# Pairing a minibinder with a strand of Xaa-Pro dipeptidase

An exposed strand edge poses a chemical problem: its backbone amides and carbonyls are already satisfied by water, so a binder must replace those hydrogen bonds while accommodating the greasy and charged side chains nearby. Our site, on bacterial Xaa-Pro dipeptidase, has such an edge beside a helix.

Target sequence: MGEPTAEDRRIYEVVQKSQEAGEAAVRPGVLSQDVDRAARQIIHDAGYGAHFDNRLGHGIGIAVHEAPNIMAGNTTPLRPGMTFSIEPGIYIPGKLGIRIENIVAVTETGCESMNLSPRELVTIGD

Starting minibinder, 65 residues: FNYDEFEEIAKKAPNLTLEYMLENGTAVIRVESDGTPHMFAESGRPLSEEEMDKVMNAFKRIVVQ

Computed backbone of the complex, before any changes:
Amino acid sequence: MGEPTAEDRRIYEVVQKSQEAGEAAVRPGVLSQDVDRAARQIIHDAGYGAHFDNRLGHGIGIAVHEAPNIMAGNTTPLRPGMTFSIEPGIYIPGKLGIRIENIVAVTETGCESMNLSPRELVTIGD
Amino acid sequence: FNYDEFEEIAKKAPNLTLEYMLENGTAVIRVESDGTPHMFAESGRPLSEEEMDKVMNAFKRIVVQ
């Protein structure tokens, strides 16, 4: 049976909560890894930790995939103006994957959504 | 396939990427931040109407309740 289940809806809700938790953790002085931990903990506590084995996000600037990588081990403190993605996901092999991505910029007190369109992104290099 | 319903549901799920496994590979729904939806096979092959209906059913059940 490949049909959607109540668990699939639950996975979607967990990813939503994880994405929200990541954004809520963003403020000046917080370490990049602490934003990752906030979002990843939601997925882990729901029992899906093994199904999110990727960085939480990455920096957006002149190049699309700039630092900081939002991941364990990155101790870079966030500063106002830093812009990066927060894109948690849960991937069940052979069934489905769900990811929700937003791009945020660090403000003086937290963060704000950037809502960039594809035209506003610049890719540098091949 | 009900394109109007697809567009209507997508407005409720901006920024979502759903990957759904079919017999002949993975289908993807991507919803842009403005709610614009896309549905395509990861391989680039065209999806049949039957395949699109299966992916739509998963999408609707996940997003709409």

All structures and binding outcomes here come from computation, not experiment. Initially, the binder's first strand pairs with target K95, G97, R99 and E101, while its second helix meets target P4, D8, R9 and Y12. Each candidate is compared with the parent, the best design so far. Mutations are always in the binder.

## 1. A13Q

With A13Q, predicted binding is stronger. The loop alanine only grazes target Y12, whereas glutamine hydrogen-bonds to target Y12 and Q16 and lies against Y12 and I100. Its length and amide tip plausibly suit this partly polar, partly greasy patch. This candidate becomes the parent.

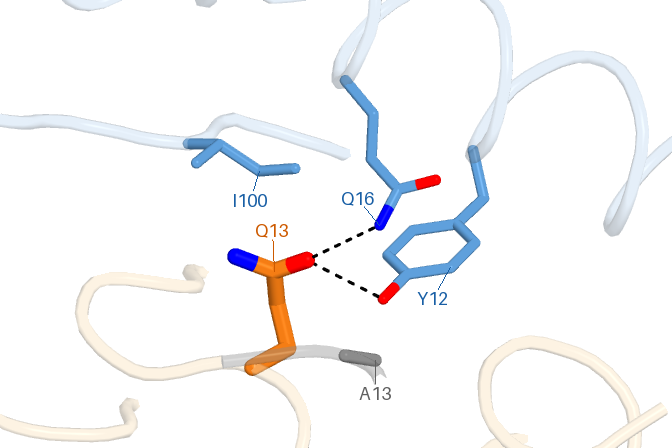
A13Q beside target Y12, Q16 and I100, with the old side chain gray, the new one orange and target residues blue. Throughout, dashed lines are the polar contacts of just the one model drawn; the text counts only contacts that most of the models share.

## 2. D34H, I62H and V64P

Combining D34H, I62H and V64P makes the binder far less likely to bind, by the model. No reliable complex emerges. In the parent, helix residue I62 rests against target D8 and Y12, loop residue V64 brushes R9, and D34 has no stable partner. Losing the isoleucine may matter, but the effects cannot be separated.

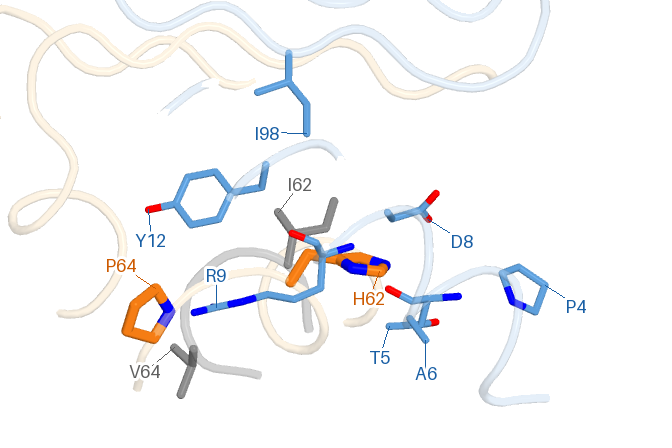
I62H and V64P, overlaid on the parent's pose, near target D8, R9 and Y12.

## 3. D34V

D34V is expected to give a much weaker binder. The loop aspartate has no steady contact, and valine merely skims target E120. Elsewhere, binder Q13 loses its hydrogen bond to target Q16 and its packing with Y12 and I100. The effect may be indirect, since the local contacts do not explain it.

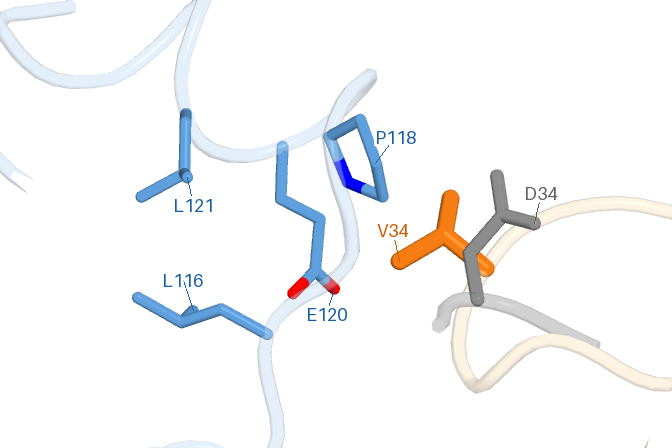
D34V near target L116, P118 and E120.

## 4. M21V

Predicted binding is about the same with M21V. Both side chains lie against target G94 and K95, and the backbone hydrogen bond to K95 survives, suggesting that this strand position does not need methionine's length. The parent stays.

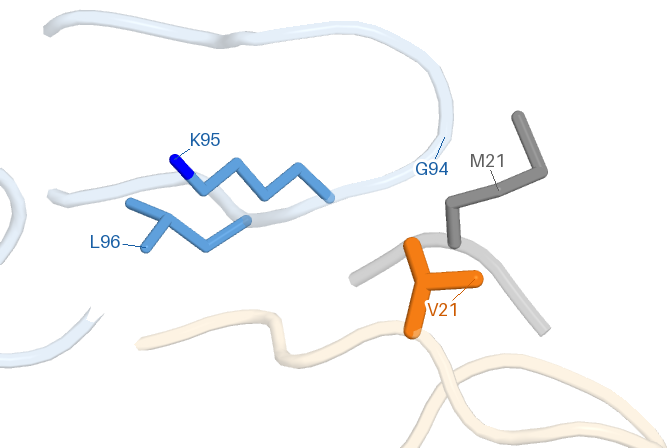
M21V beside target G94, K95 and L96.

## 5. K11F, R61V and I62T

K11F, R61V and I62T together make predicted binding much weaker, and the model cannot place the binder with confidence. In the parent, K11 makes no lasting contact and R61 only grazes target T5 and R9. Threonine keeps the branching of I62 but offers target Y12 less hydrocarbon, one possible cause.

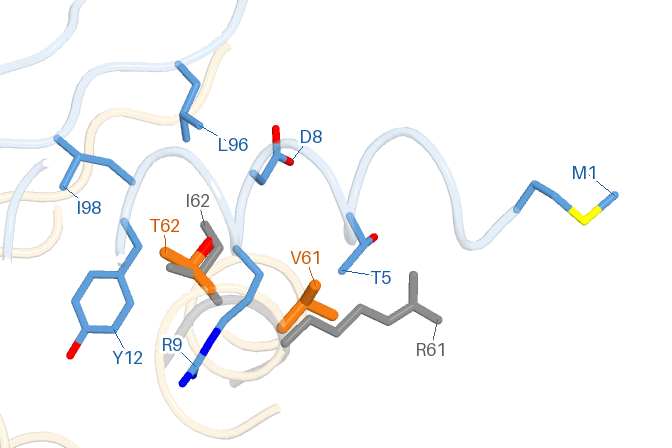
I62T and R61V, overlaid on the parent's pose, near target T5, D8, R9 and Y12.

## 6. R30D, R61H and I62K

The candidate carrying R30D, R61H and I62K is much less likely to bind, by the model. Its placement is uncertain. R30D reverses a charge close to target E101, and I62K brings a positive charge toward target R9. Either could be repulsive, though neither is tested alone.

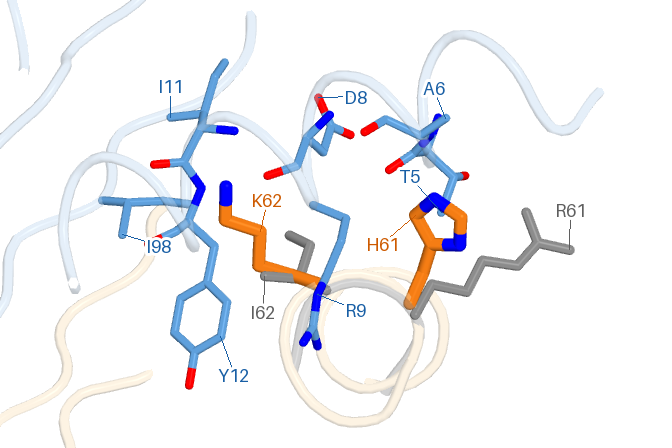
I62K and R61H, overlaid on the parent's pose, near target D8, R9 and Y12.

## 7. I62V

I62V is expected to be a weaker binder. Valine keeps the contacts with target D8 and Y12 and the backbone hydrogen bond to R9, and even reaches I98. However, binder L18, E19 and V63 lose packing against target I98, G97 and Y12, respectively. Removing a methyl group may subtly reseat the binder.

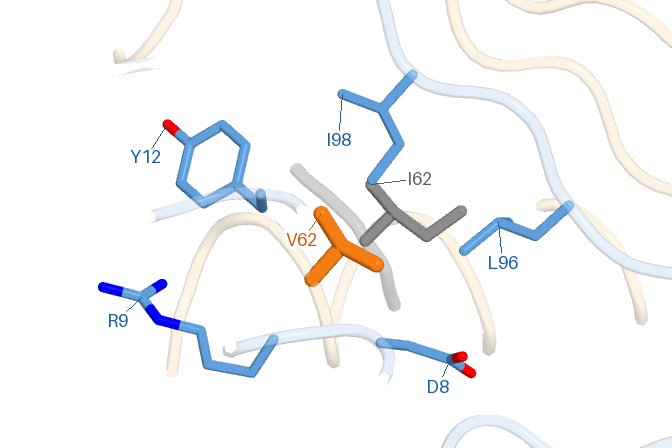
I62V among target D8, R9, Y12 and I98.

## 8. E19M, S33G and Q65M

With E19M, S33G and Q65M, predicted binding falls sharply. M19 keeps the backbone pairing with target G97 and adds contact with Y91, while position 65 still just brushes R9. Glycine loses the contact S33 makes with target N115 and could loosen that loop, but no single mutation can be blamed.

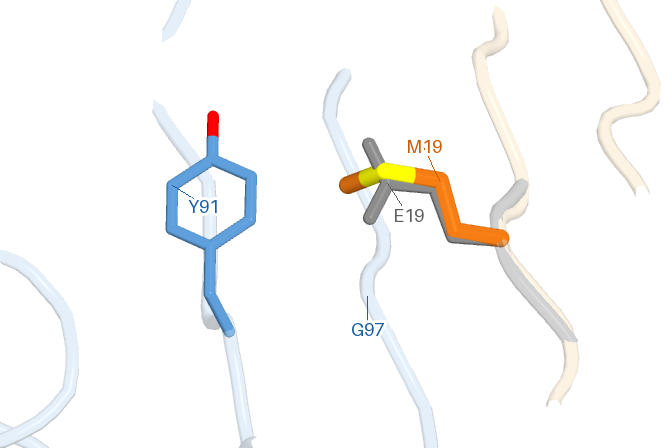
E19M near target Y91 and G97, with the parent overlaid on the candidate's pose.

## 9. E19K, Y20F and I62W

E19K, Y20F and I62W yield what is expected to be a far weaker binder, with no trustworthy docking. The mutations reverse a charge opposite target G97, remove a hydroxyl from a residue skimming K95 and L96, and put a bulky indole by Y12. Crowding there is plausible but unproven.

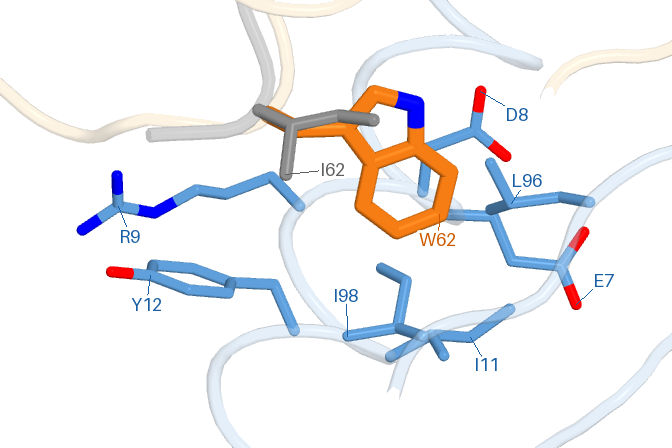
I62W, overlaid on the parent's pose, near target D8, R9, Y12 and I98.

## 10. L16I

L16I leaves predicted binding essentially unchanged. Leucine lightly touches target I98, R99 and I100, while isoleucine nestles against Y12, I98 and I100. Its beta branch suits a strand, but the closer packing brings no clear benefit, and the parent is retained.

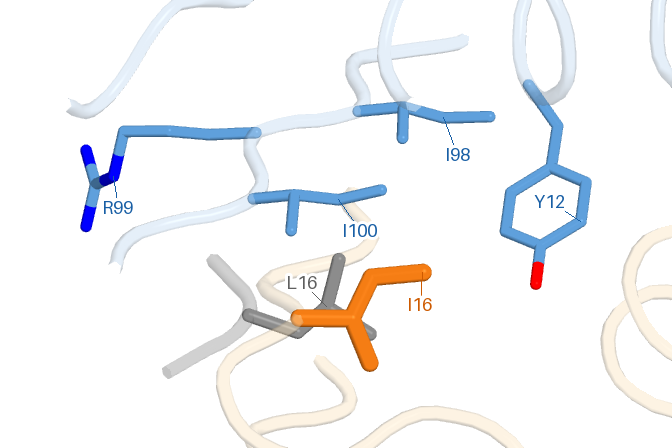
L16I beside target Y12, I98 and I100.

## 11. A58I

By the model, A58I is about as likely to bind as the parent. Unlike alanine, isoleucine reaches from the helix to target D8. Binder I62 gains contact with target I98, but L18 loses L96 and I98, and E19 packs less against G97. These shifts may cancel, and the mutation is not kept.

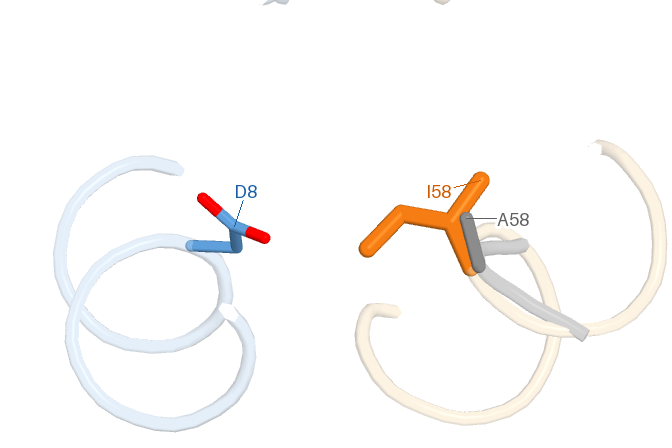
A58I beside target D8.

## 12. P14E, E19L and V63L

Predicted binding is far weaker with P14E, E19L and V63L. The model finds no convincing arrangement. In the parent, P14 grazes target I100, E19 pairs with G97, and V63 meets Y12 and bonds to R9 through its backbone. Losing proline could relax the loop carrying Q13, though the cause is unresolved.

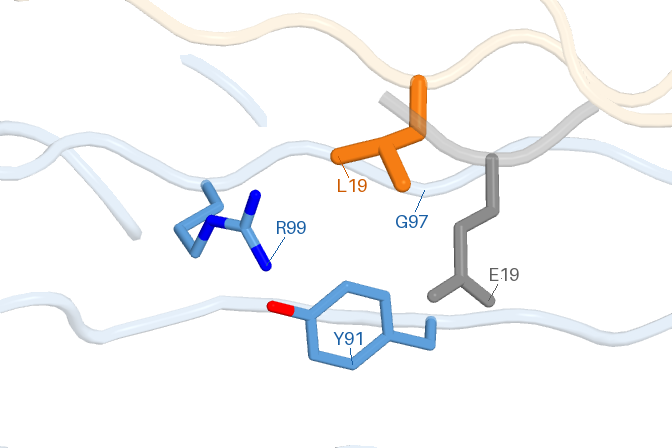
E19L near target Y91, G97 and R99.

## 13. L18A, D34N and Q65L

L18A, D34N and Q65L make a candidate that the model rates far less likely to bind. It cannot be positioned reliably. Alanine is probably too short to cover target L96 and I98 as L18 does. Q65 only brushes target R9, but D34 has already proved sensitive, so blame remains uncertain.

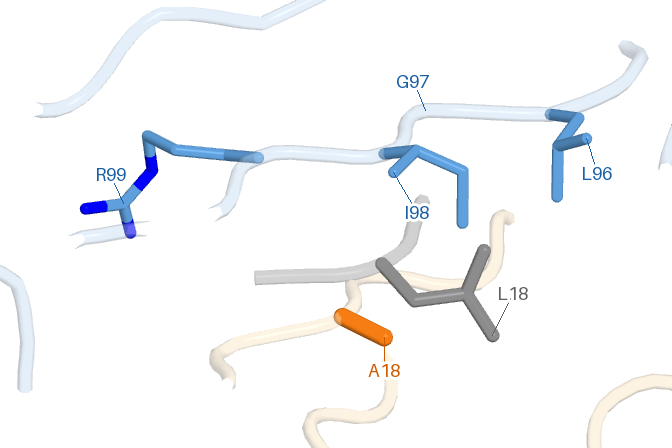
L18A near target L96, G97 and I98.

## 14. K12L, L18P and R61K

A much weaker binder is expected from K12L, L18P and R61K, and no dependable complex forms in the model. K12 and R61 contribute little contact in the parent. Proline removes the leucine covering target L96 and I98 and may distort the pairing strand, making it a suspect, though not an isolated one.

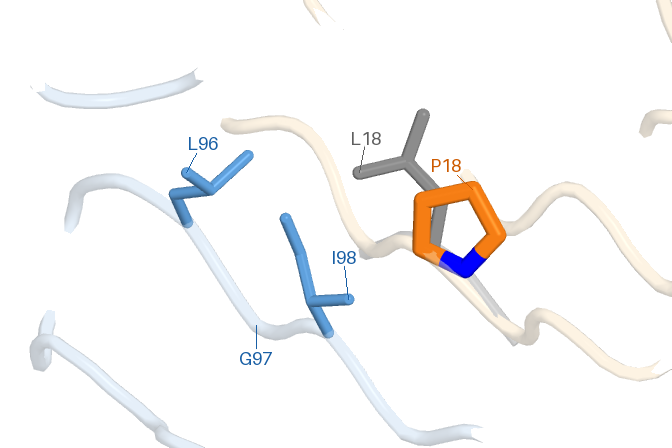
L18P, overlaid on the parent's pose, near target L96, G97 and I98.

## 15. M21Q

With M21Q, predicted binding holds roughly level. Glutamine preserves the packing against target G94 and K95 and the backbone bond to K95. Since methionine, valine and glutamine all serve, the backbone probably matters most here. The parent is unchanged.

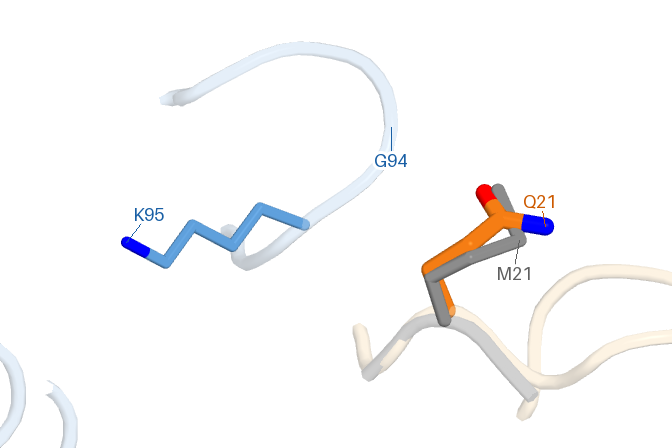
M21Q beside target G94 and K95.

## 16. L16I, M21V and R61S

Together, L16I, M21V and R61S are expected to make a stronger binder. I16 fits against target Y12, I98 and I100, and V21 keeps the contacts with G94 and K95. Where R61 grazes target T5 and R9, serine sits against P4. Removing a positive charge near R9 may help. L16I and M21V are each neutral alone, but R61S is never tested singly, so the gain belongs to the combination. All three are kept.

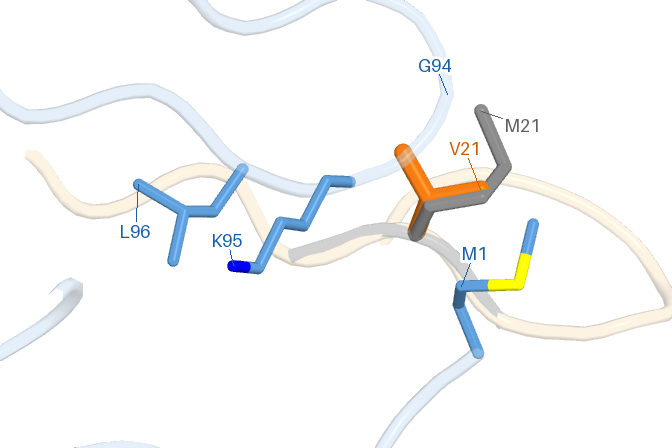
M21V near target G94, K95 and L96, with the parent overlaid on the candidate's pose.

## What this target asks of a binder

The best design carries A13Q, L16I, M21V and R61S. Its interface is confidently modelled, and its predicted binding is much stronger than the starting design's.

Final sequence: FNYDEFEEIAKKQPNITLEYVLENGTAVIRVESDGTPHMFAESGRPLSEEEMDKVMNAFKSIVVQ

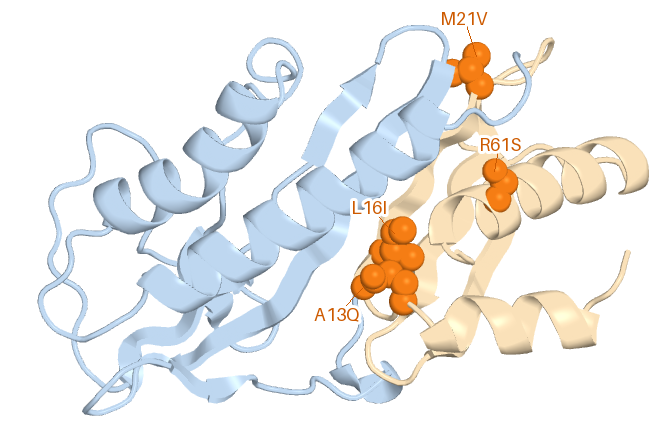
The final complex, with the target pale blue, the binder pale orange and side chains that differ from the start as orange spheres.

The predictions favor an intact binder strand, with N15, T17, E19 and position 21 pairing through their backbones with target E101, R99, G97 and K95. Position 21 tolerates varied side chains. Around target Y12, I98 and I100, the favored arrangement is hydrophobic binder residues at 16, 18, 62 and 63, bordered by glutamine at 13, which hydrogen-bonds to target Y12 and Q16. Isoleucine fares best among the residues tried at 62. Serine suits position 61 in the final combination, and binder R30 forms a salt bridge with target E101, despite lying near R99.

The predictions argue against valine at 34 or 62. More tentatively, since those mutations come in groups, they discourage polar or bulky residues at 62, alanine or proline at 18, and replacing E19. Extra packing alone does not ensure stronger predicted binding.